Fitting a helical minibinder to YgiN

How can a small helical protein grip a surface that is both oily and charged? This site on the quinol monooxygenase YgiN, from Actinomycetes, sets methionines and prolines among arginines, aspartates and strand backbone, each with its own chemical demands. Every structure and binding outcome here comes from a computer prediction, and none from an experiment.

Target sequence: MQVMIRCKVKPDEVARNLELLETVYEELESVQPDGLRYATFQLEDKVTFVAFVEMEDGPGVLRPLEAFQRYRATLDERCDEPSVMTMLHEVGSYRFH

Starting binder: SAEVEALYERLRNAFPGADGRDLQLYLRYLEEQVSREQLVAYAREIARRMDSGELKTADDVADFIDEILARVKAARAAQ

Co-folded model of the target and the binder:
Amino acid sequence: MQVMIRCKVKPDEVARNLELLETVYEELESVQPDGLRYATFQLEDKVTFVAFVEMEDGPGVLRPLEAFQRYRATLDERCDEPSVMTMLHEVGSYRFH
Amino acid sequence: SAEVEALYERLRNAFPGADGRDLQLYLRYLEEQVSREQLVAYAREIARRMDSGELKTADDVADFIDEILARVKAARAAQ
């Protein structure tokens, strides 16, 4: 399954959000979970973050990822609006695989 | 499908924020893995176990859906 997550982070929480995301990607590099692809982008406005997540066997792969769970659990508190999750259907990719 | 939509709404209301979004994702994945008839049966069972208090937290619901998904995956591997 493939999902897009978009959130708009409060300006005074952006640095904290980046710190938490840094620990998420450190965890991913260490654990190297199978069947997970994950990318996060900060937009030009510096407050909007968009993530793309591919999970071959569903969302269960994310549950044991402690840094990810810490990032996720407090995300809405750092945002002006609740984060939005959108289901995706891949139509193509280049160098994201 | 009315029962499935009612479960989506119930989980969103019972577990606001990240936990509710996780459960939406779990139900969405389960919907892709099983027949519509099976999905309705699972939605009824989840609702029943929430009503009885067997499933209290978002983690309880996620654990139960993970058990369902493990059985579905095992059944496919045996075919």

At the outset, the binder's helix 2 lies across target M1, P59, M85 and M87, while the acids of helix 4 face target R63. Each mutant is made from the best design so far, called the parent sequence. Residues are the binder's unless marked as the target's.

1. What happens if helix 2 takes L25F and R28S, given that L25 rests on target M1, P59 and M85, and R28 on target M87? The pair is predicted to weaken binding and is dropped. The mutant cannot be placed reliably on the target, so crowding by the larger ring is only a guess.

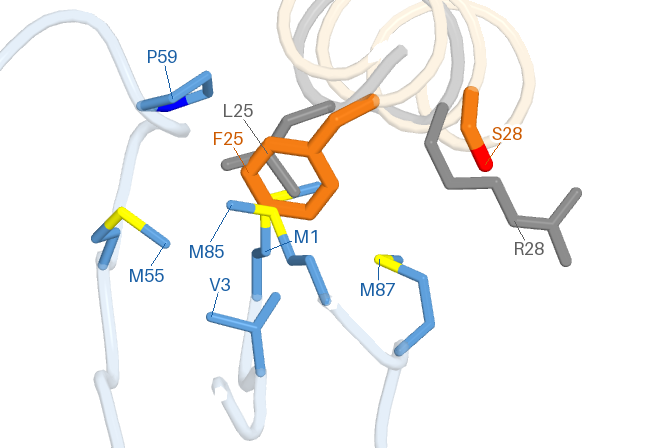
L25F and R28S near target M1, P59, M85 and M87, with old side chains gray, new ones orange and target residues blue. In every panel, a dashed line is a polar contact in that particular model; the discussion ignores those that don't recur across predictions.

2. R21, in helix 2, forms a salt bridge with target D76 and a hydrogen bond with target S83: what does R21N do? Predicted binding is about the same, and the parent sequence stays. N21 only grazes target M85, but Y29 gains a hydrogen bond to the backbone of target E56, perhaps compensating.

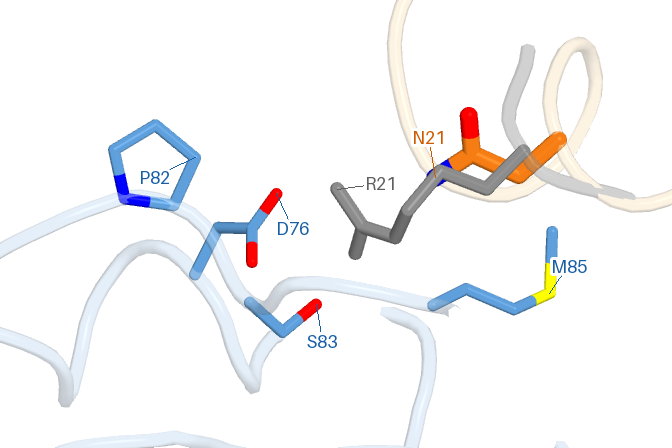
R21N beside target D76, S83 and M85.

3. What of Y26R with R28N, where helix 2's Y26 lies against target P59 and R63, and R28 against target M87? Predicted binding hardly moves, and neither is kept. Contact with target P59 and M87 survives, which may explain the tolerance, although R26 sits near the like charge of target R63.

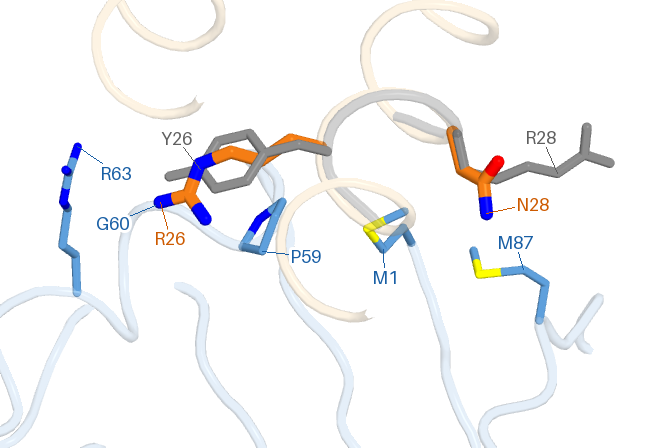
Y26R and R28N with target P59, R63 and M87.

4. Q24 in helix 2 has no steady partner, R28 meets target M87, and A62 in helix 4 brushes target R63: do Q24N, R28H and A62I matter? Together they leave predicted binding essentially unchanged and are set aside. N24 skims target M85 and H28 holds target M87. I62 settles against target R63 as Y26 leaves it, possibly an even trade.

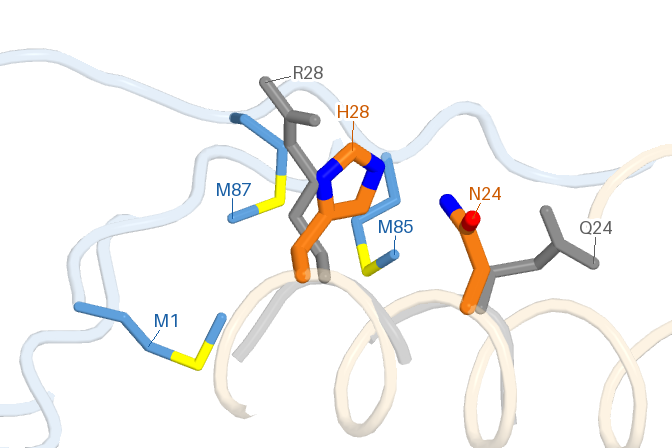
R28H and Q24N facing target M1, M85 and M87.

5. How do L25A and D66E fare, with L25 touching target M1, P59 and M85, and helix 4's D66 paired with target R63? Predicted binding is improved, and this mutant becomes the parent sequence. A25 still reaches target P59 and M85, Y26 gains target G60, and E66 adds packing to the salt bridge. A smaller residue may let helix 2 seat better, though either change could be responsible.

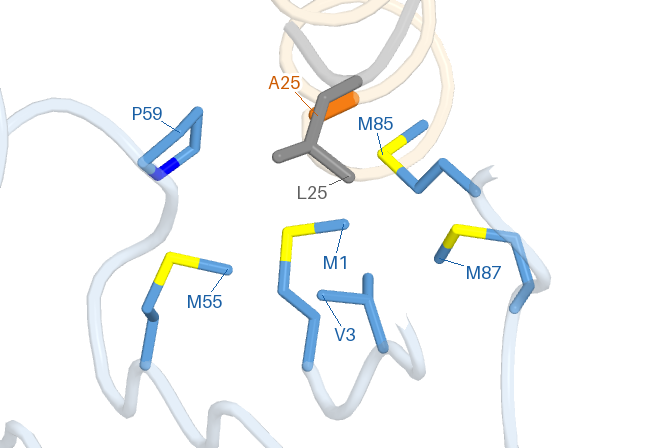
L25A among target M1, P59 and M85.

6. Now that R21 pairs with target D76 and Y26 covers target P59 and G60, what follows from R21L and Y26R? They are predicted to weaken binding, so both are discarded. L21 lies on target S83 and M85, while R26 approaches target R63, which loses its salt bridges to D59 and E66. Charge repulsion may contribute, as may losing a polar group at position 21.

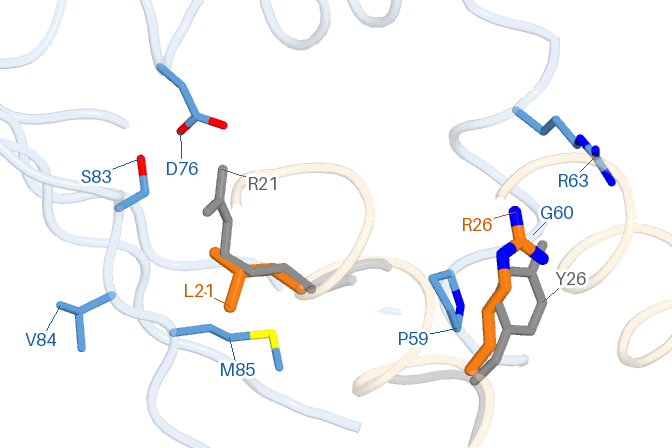
R21L and Y26R near target P59, R63, D76 and M85.

7. And R21N in this parent sequence, where R21 still bridges to target D76? Here it is predicted to strengthen binding and is carried forward. N21 hydrogen-bonds to target S83 and to the backbone of target S83 and M85, while the A18 backbone switches from target R72 to target D76 and S83. The same change was neutral earlier, so L25A or D66E probably helps the short amide reach the strand.

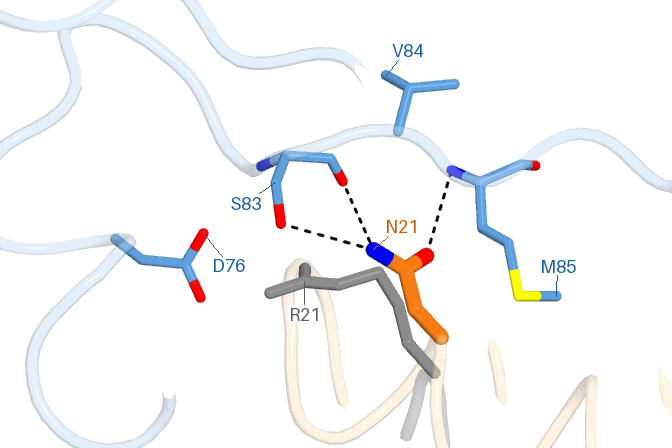
R21N alongside target D76, S83, V84 and M85.

8. A25 touches target P59 and M85, while helix 2's Y29 spans target M1 and D57 to P59, hydrogen-bonding to the target's D57 backbone: what do A25L and Y29F bring? Predicted binding is reduced, and the parent sequence stands. L25 regains target M1, but F29 lacks the bonding hydroxyl, and A18 loses its hydrogen bonds to target D76 and S83. Bulk at position 25 may unseat the helix, though the changes are not separated.

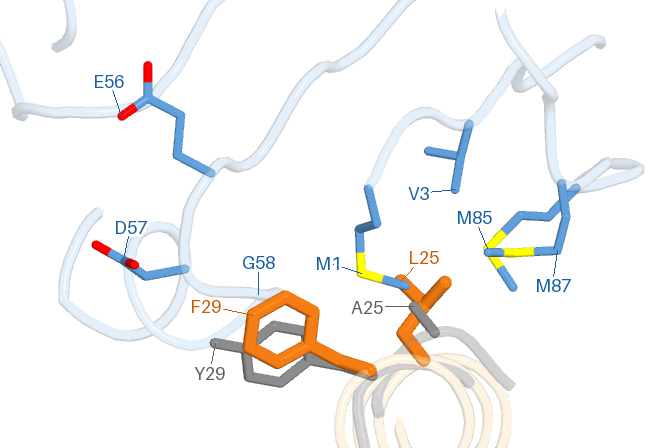
Y29F and A25L with target M1, D57, G58 and M85.

9. What if G17N alters a loop glycine that skims target D76, P82 and S83, while R28M replaces an arginine lying on target M1 and M87? Predicted binding falls sharply, and the mutant is dropped. N17 presses on target D76 and M28 keeps target M87, but hydrogen bonds from A18 to target S83 and from N21 to target M85 disappear. The loop may need glycine's small size or flexibility, although R28M could share the blame.

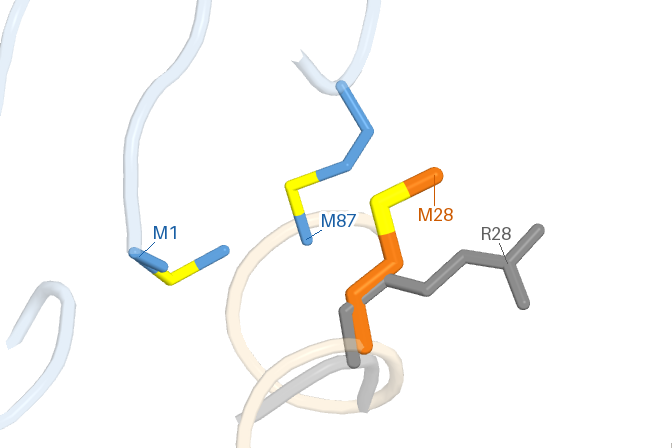
R28M next to target M1 and M87.

10. Helix 2's D22 pairs with target R72, Q24 grazes target M85, and helix 4's A58 has no steady contact: where do D22M, Q24N and A58E lead? They are predicted to strengthen binding, giving a new parent sequence. M22 lies against target P59 and R72, N24 meets target M85, and E58 bridges to target R72. D59 and E66 also regain target R63. Supplying the charge from helix 4 plausibly frees position 22 for hydrophobic packing, but the credit belongs to the set.

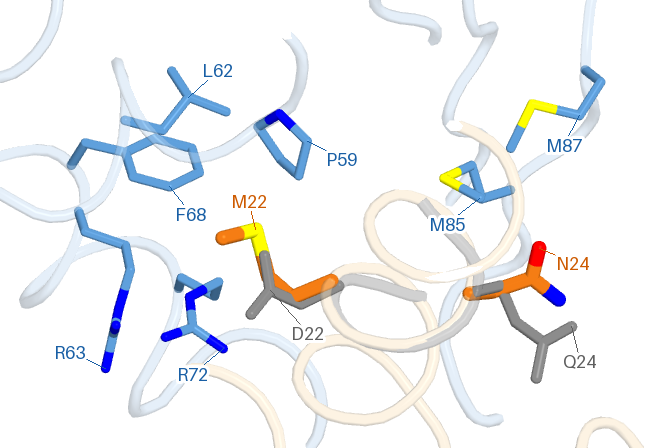
D22M and Q24N among target P59, F68, R72 and M85.

11. What does A62I do alone, enlarging an alanine that scarcely reaches target R63? It reduces predicted binding, so alanine stays. I62 contacts target R63, while Y26 loses target G60 and R63, suggesting that the branched side chain competes with the tyrosine.

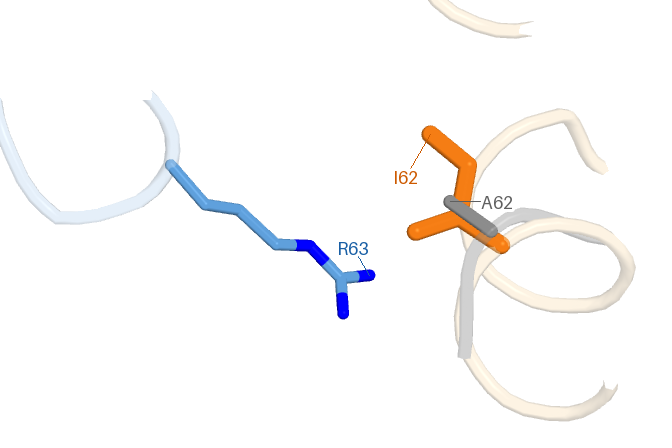
A62I beside target R63.

12. How about A62I with R28S and E32Q, where A62 brushes target R63, R28 rests on target M87 and helix 2's E32 grazes target M1? Predicted binding holds roughly level, and nothing is adopted. S28 retains target M87, and Q32 stays peripheral. I62 again takes target R63 from Y26, perhaps offset by a hydrogen bond from Y29 to the target's D57 backbone.

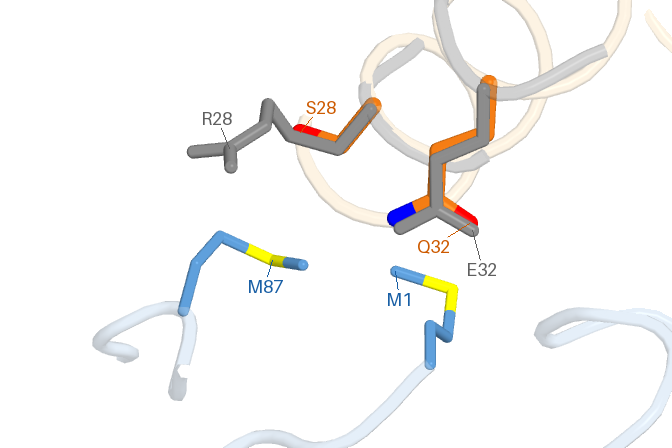
R28S and E32Q near target M1 and M87.

13. Suppose R28S and A62I, facing target M87 and R63 respectively, come instead with R10K, at a helix 1 position with no steady target contact? Predicted binding is about unchanged, and the parent sequence remains. K10 finds no partner either, and the interface rearranges as in the previous mutant, so similar compensation may apply.

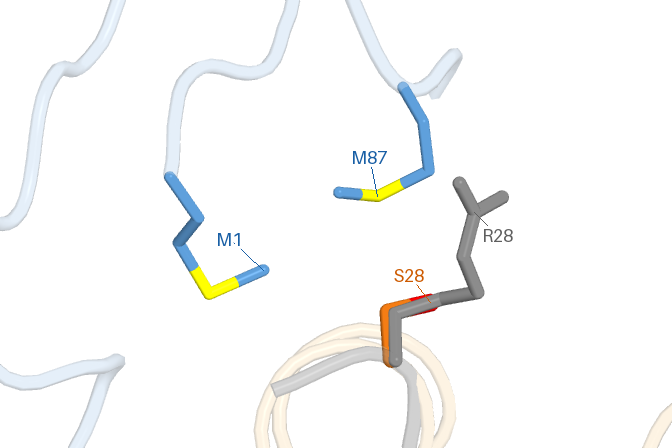
R28S with target M1 and M87.

14. Does E32Q matter by itself, when E32 only just reaches target M1? There is no appreciable shift in predicted binding, and it is not kept. Q32 lightly touches target M1 and M87, so the charge here seems to contribute little.

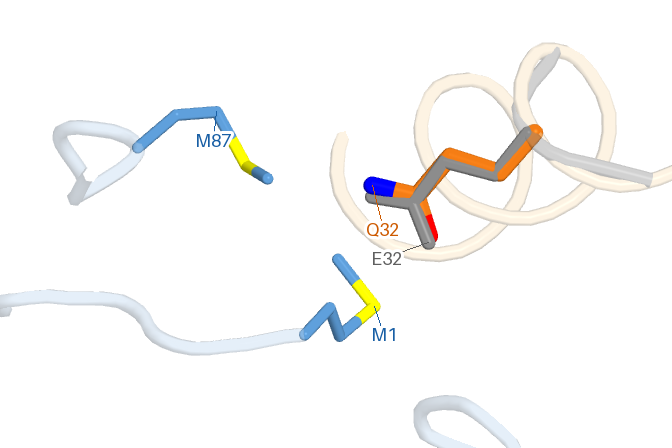
E32Q beside target M1 and M87.

15. And R28S alone, shortening the side chain over target M87? Predicted binding stays much the same, and R28 is retained. Serine still meets target M87, which suggests that this contact needs neither arginine's length nor its charge.

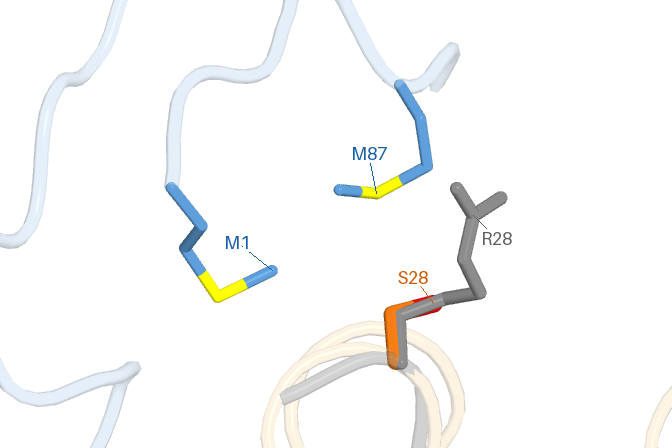
R28S facing target M1 and M87.

16. What comes of N13E, which puts an acid on helix 1 where N13 has no lasting target contact? The mutant about matches the parent sequence in predicted binding and is left behind. E13 is probably too far from the target to matter.

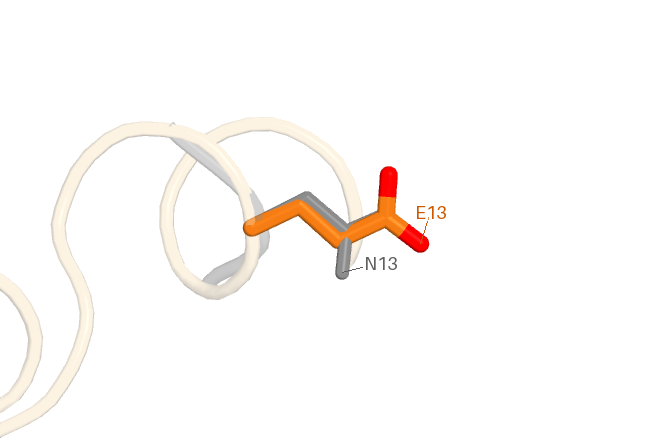
N13E, with no target residue near enough to draw.

17. Helix 2's D19 and helix 4's E58 both pair with target R72, and Y29 covers target M1, D57 and G58: what is the effect of D19Y, Y29H and E58Y? Predicted binding is greatly reduced, and all are rejected. Both tyrosines lie against target R72, with Y58 hydrogen-bonding to it, while H29 keeps the old ring's neighbours. Losing the salt bridges is the likeliest cause, though no change is isolated.

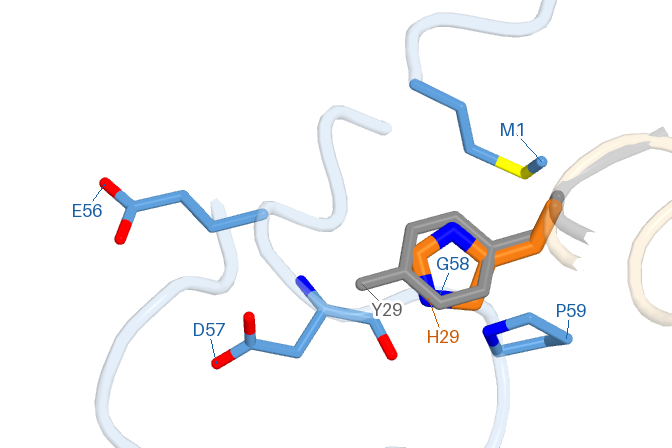
Y29H near target M1, D57 and G58.

18. How does Y26F turn out, removing the hydroxyl from a ring that rests on target P59, G60 and R63? It is predicted to weaken binding severely, so tyrosine stays. The binder shifts, F26 ends up on target M1, and A18 loses its hold on target R72, D76 and S83. The hydroxyl may help set the pose, although the contacts show no hydrogen bond to explain how.

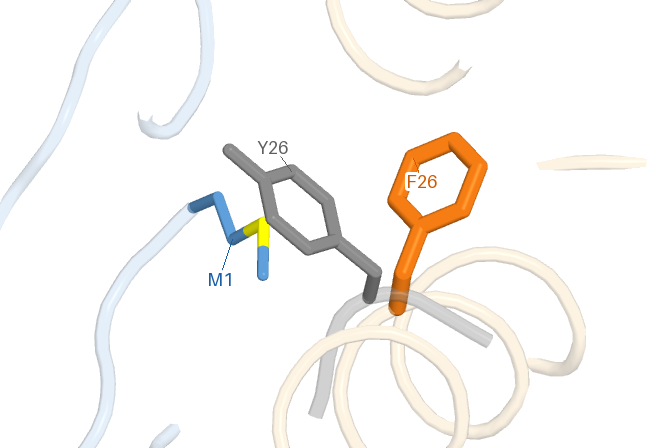
Y26F near target M1, with the old binder laid onto the new pose.

The best design is mutant 10, which carries R21N, D22M, Q24N, L25A, A58E and D66E. Its interface is confidently modelled, and its predicted binding is far better than at the start.

Final binder: SAEVEALYERLRNAFPGADGNMLNAYLRYLEEQVSREQLVAYAREIARRMDSGELKTEDDVADFIEEILARVKAARAAQ

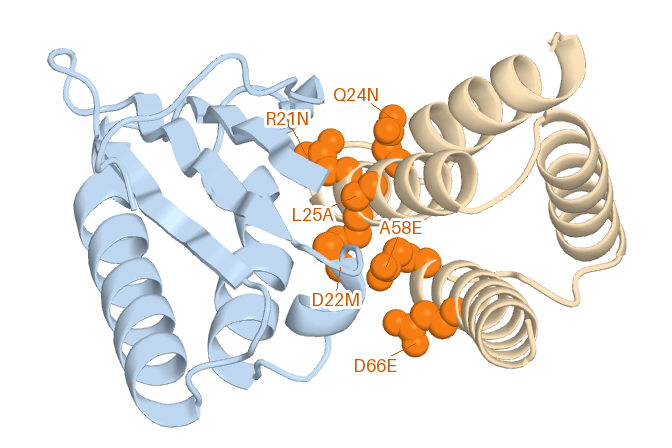
The final complex, with the target pale blue, the binder pale orange and side chains that differ from the start as orange spheres.

So what does this target want? Along helix 2, the predictions favor a short amide at position 21, which joins the A18 backbone in hydrogen-bonding to target S83. They favor tyrosine at 26 over target P59, G60 and R63. On the evidence of combined changes, they also favor alanine at 25, methionine at 22 against target P59 and R72, and tyrosine at 29 by target M1, D57 and G58. Around this core they favor acids: D19 and E58 for target R72, and D59, D63 and E66 for target R63.

Positions 10, 13 and 32 appear tolerant, and 28 accepts serine. The predictions argue against phenylalanine at 26 and find no benefit in isoleucine at 62. Less certainly, they argue against bulk at 25, replacing G17, or trading the acids around target R72 for aromatic rings.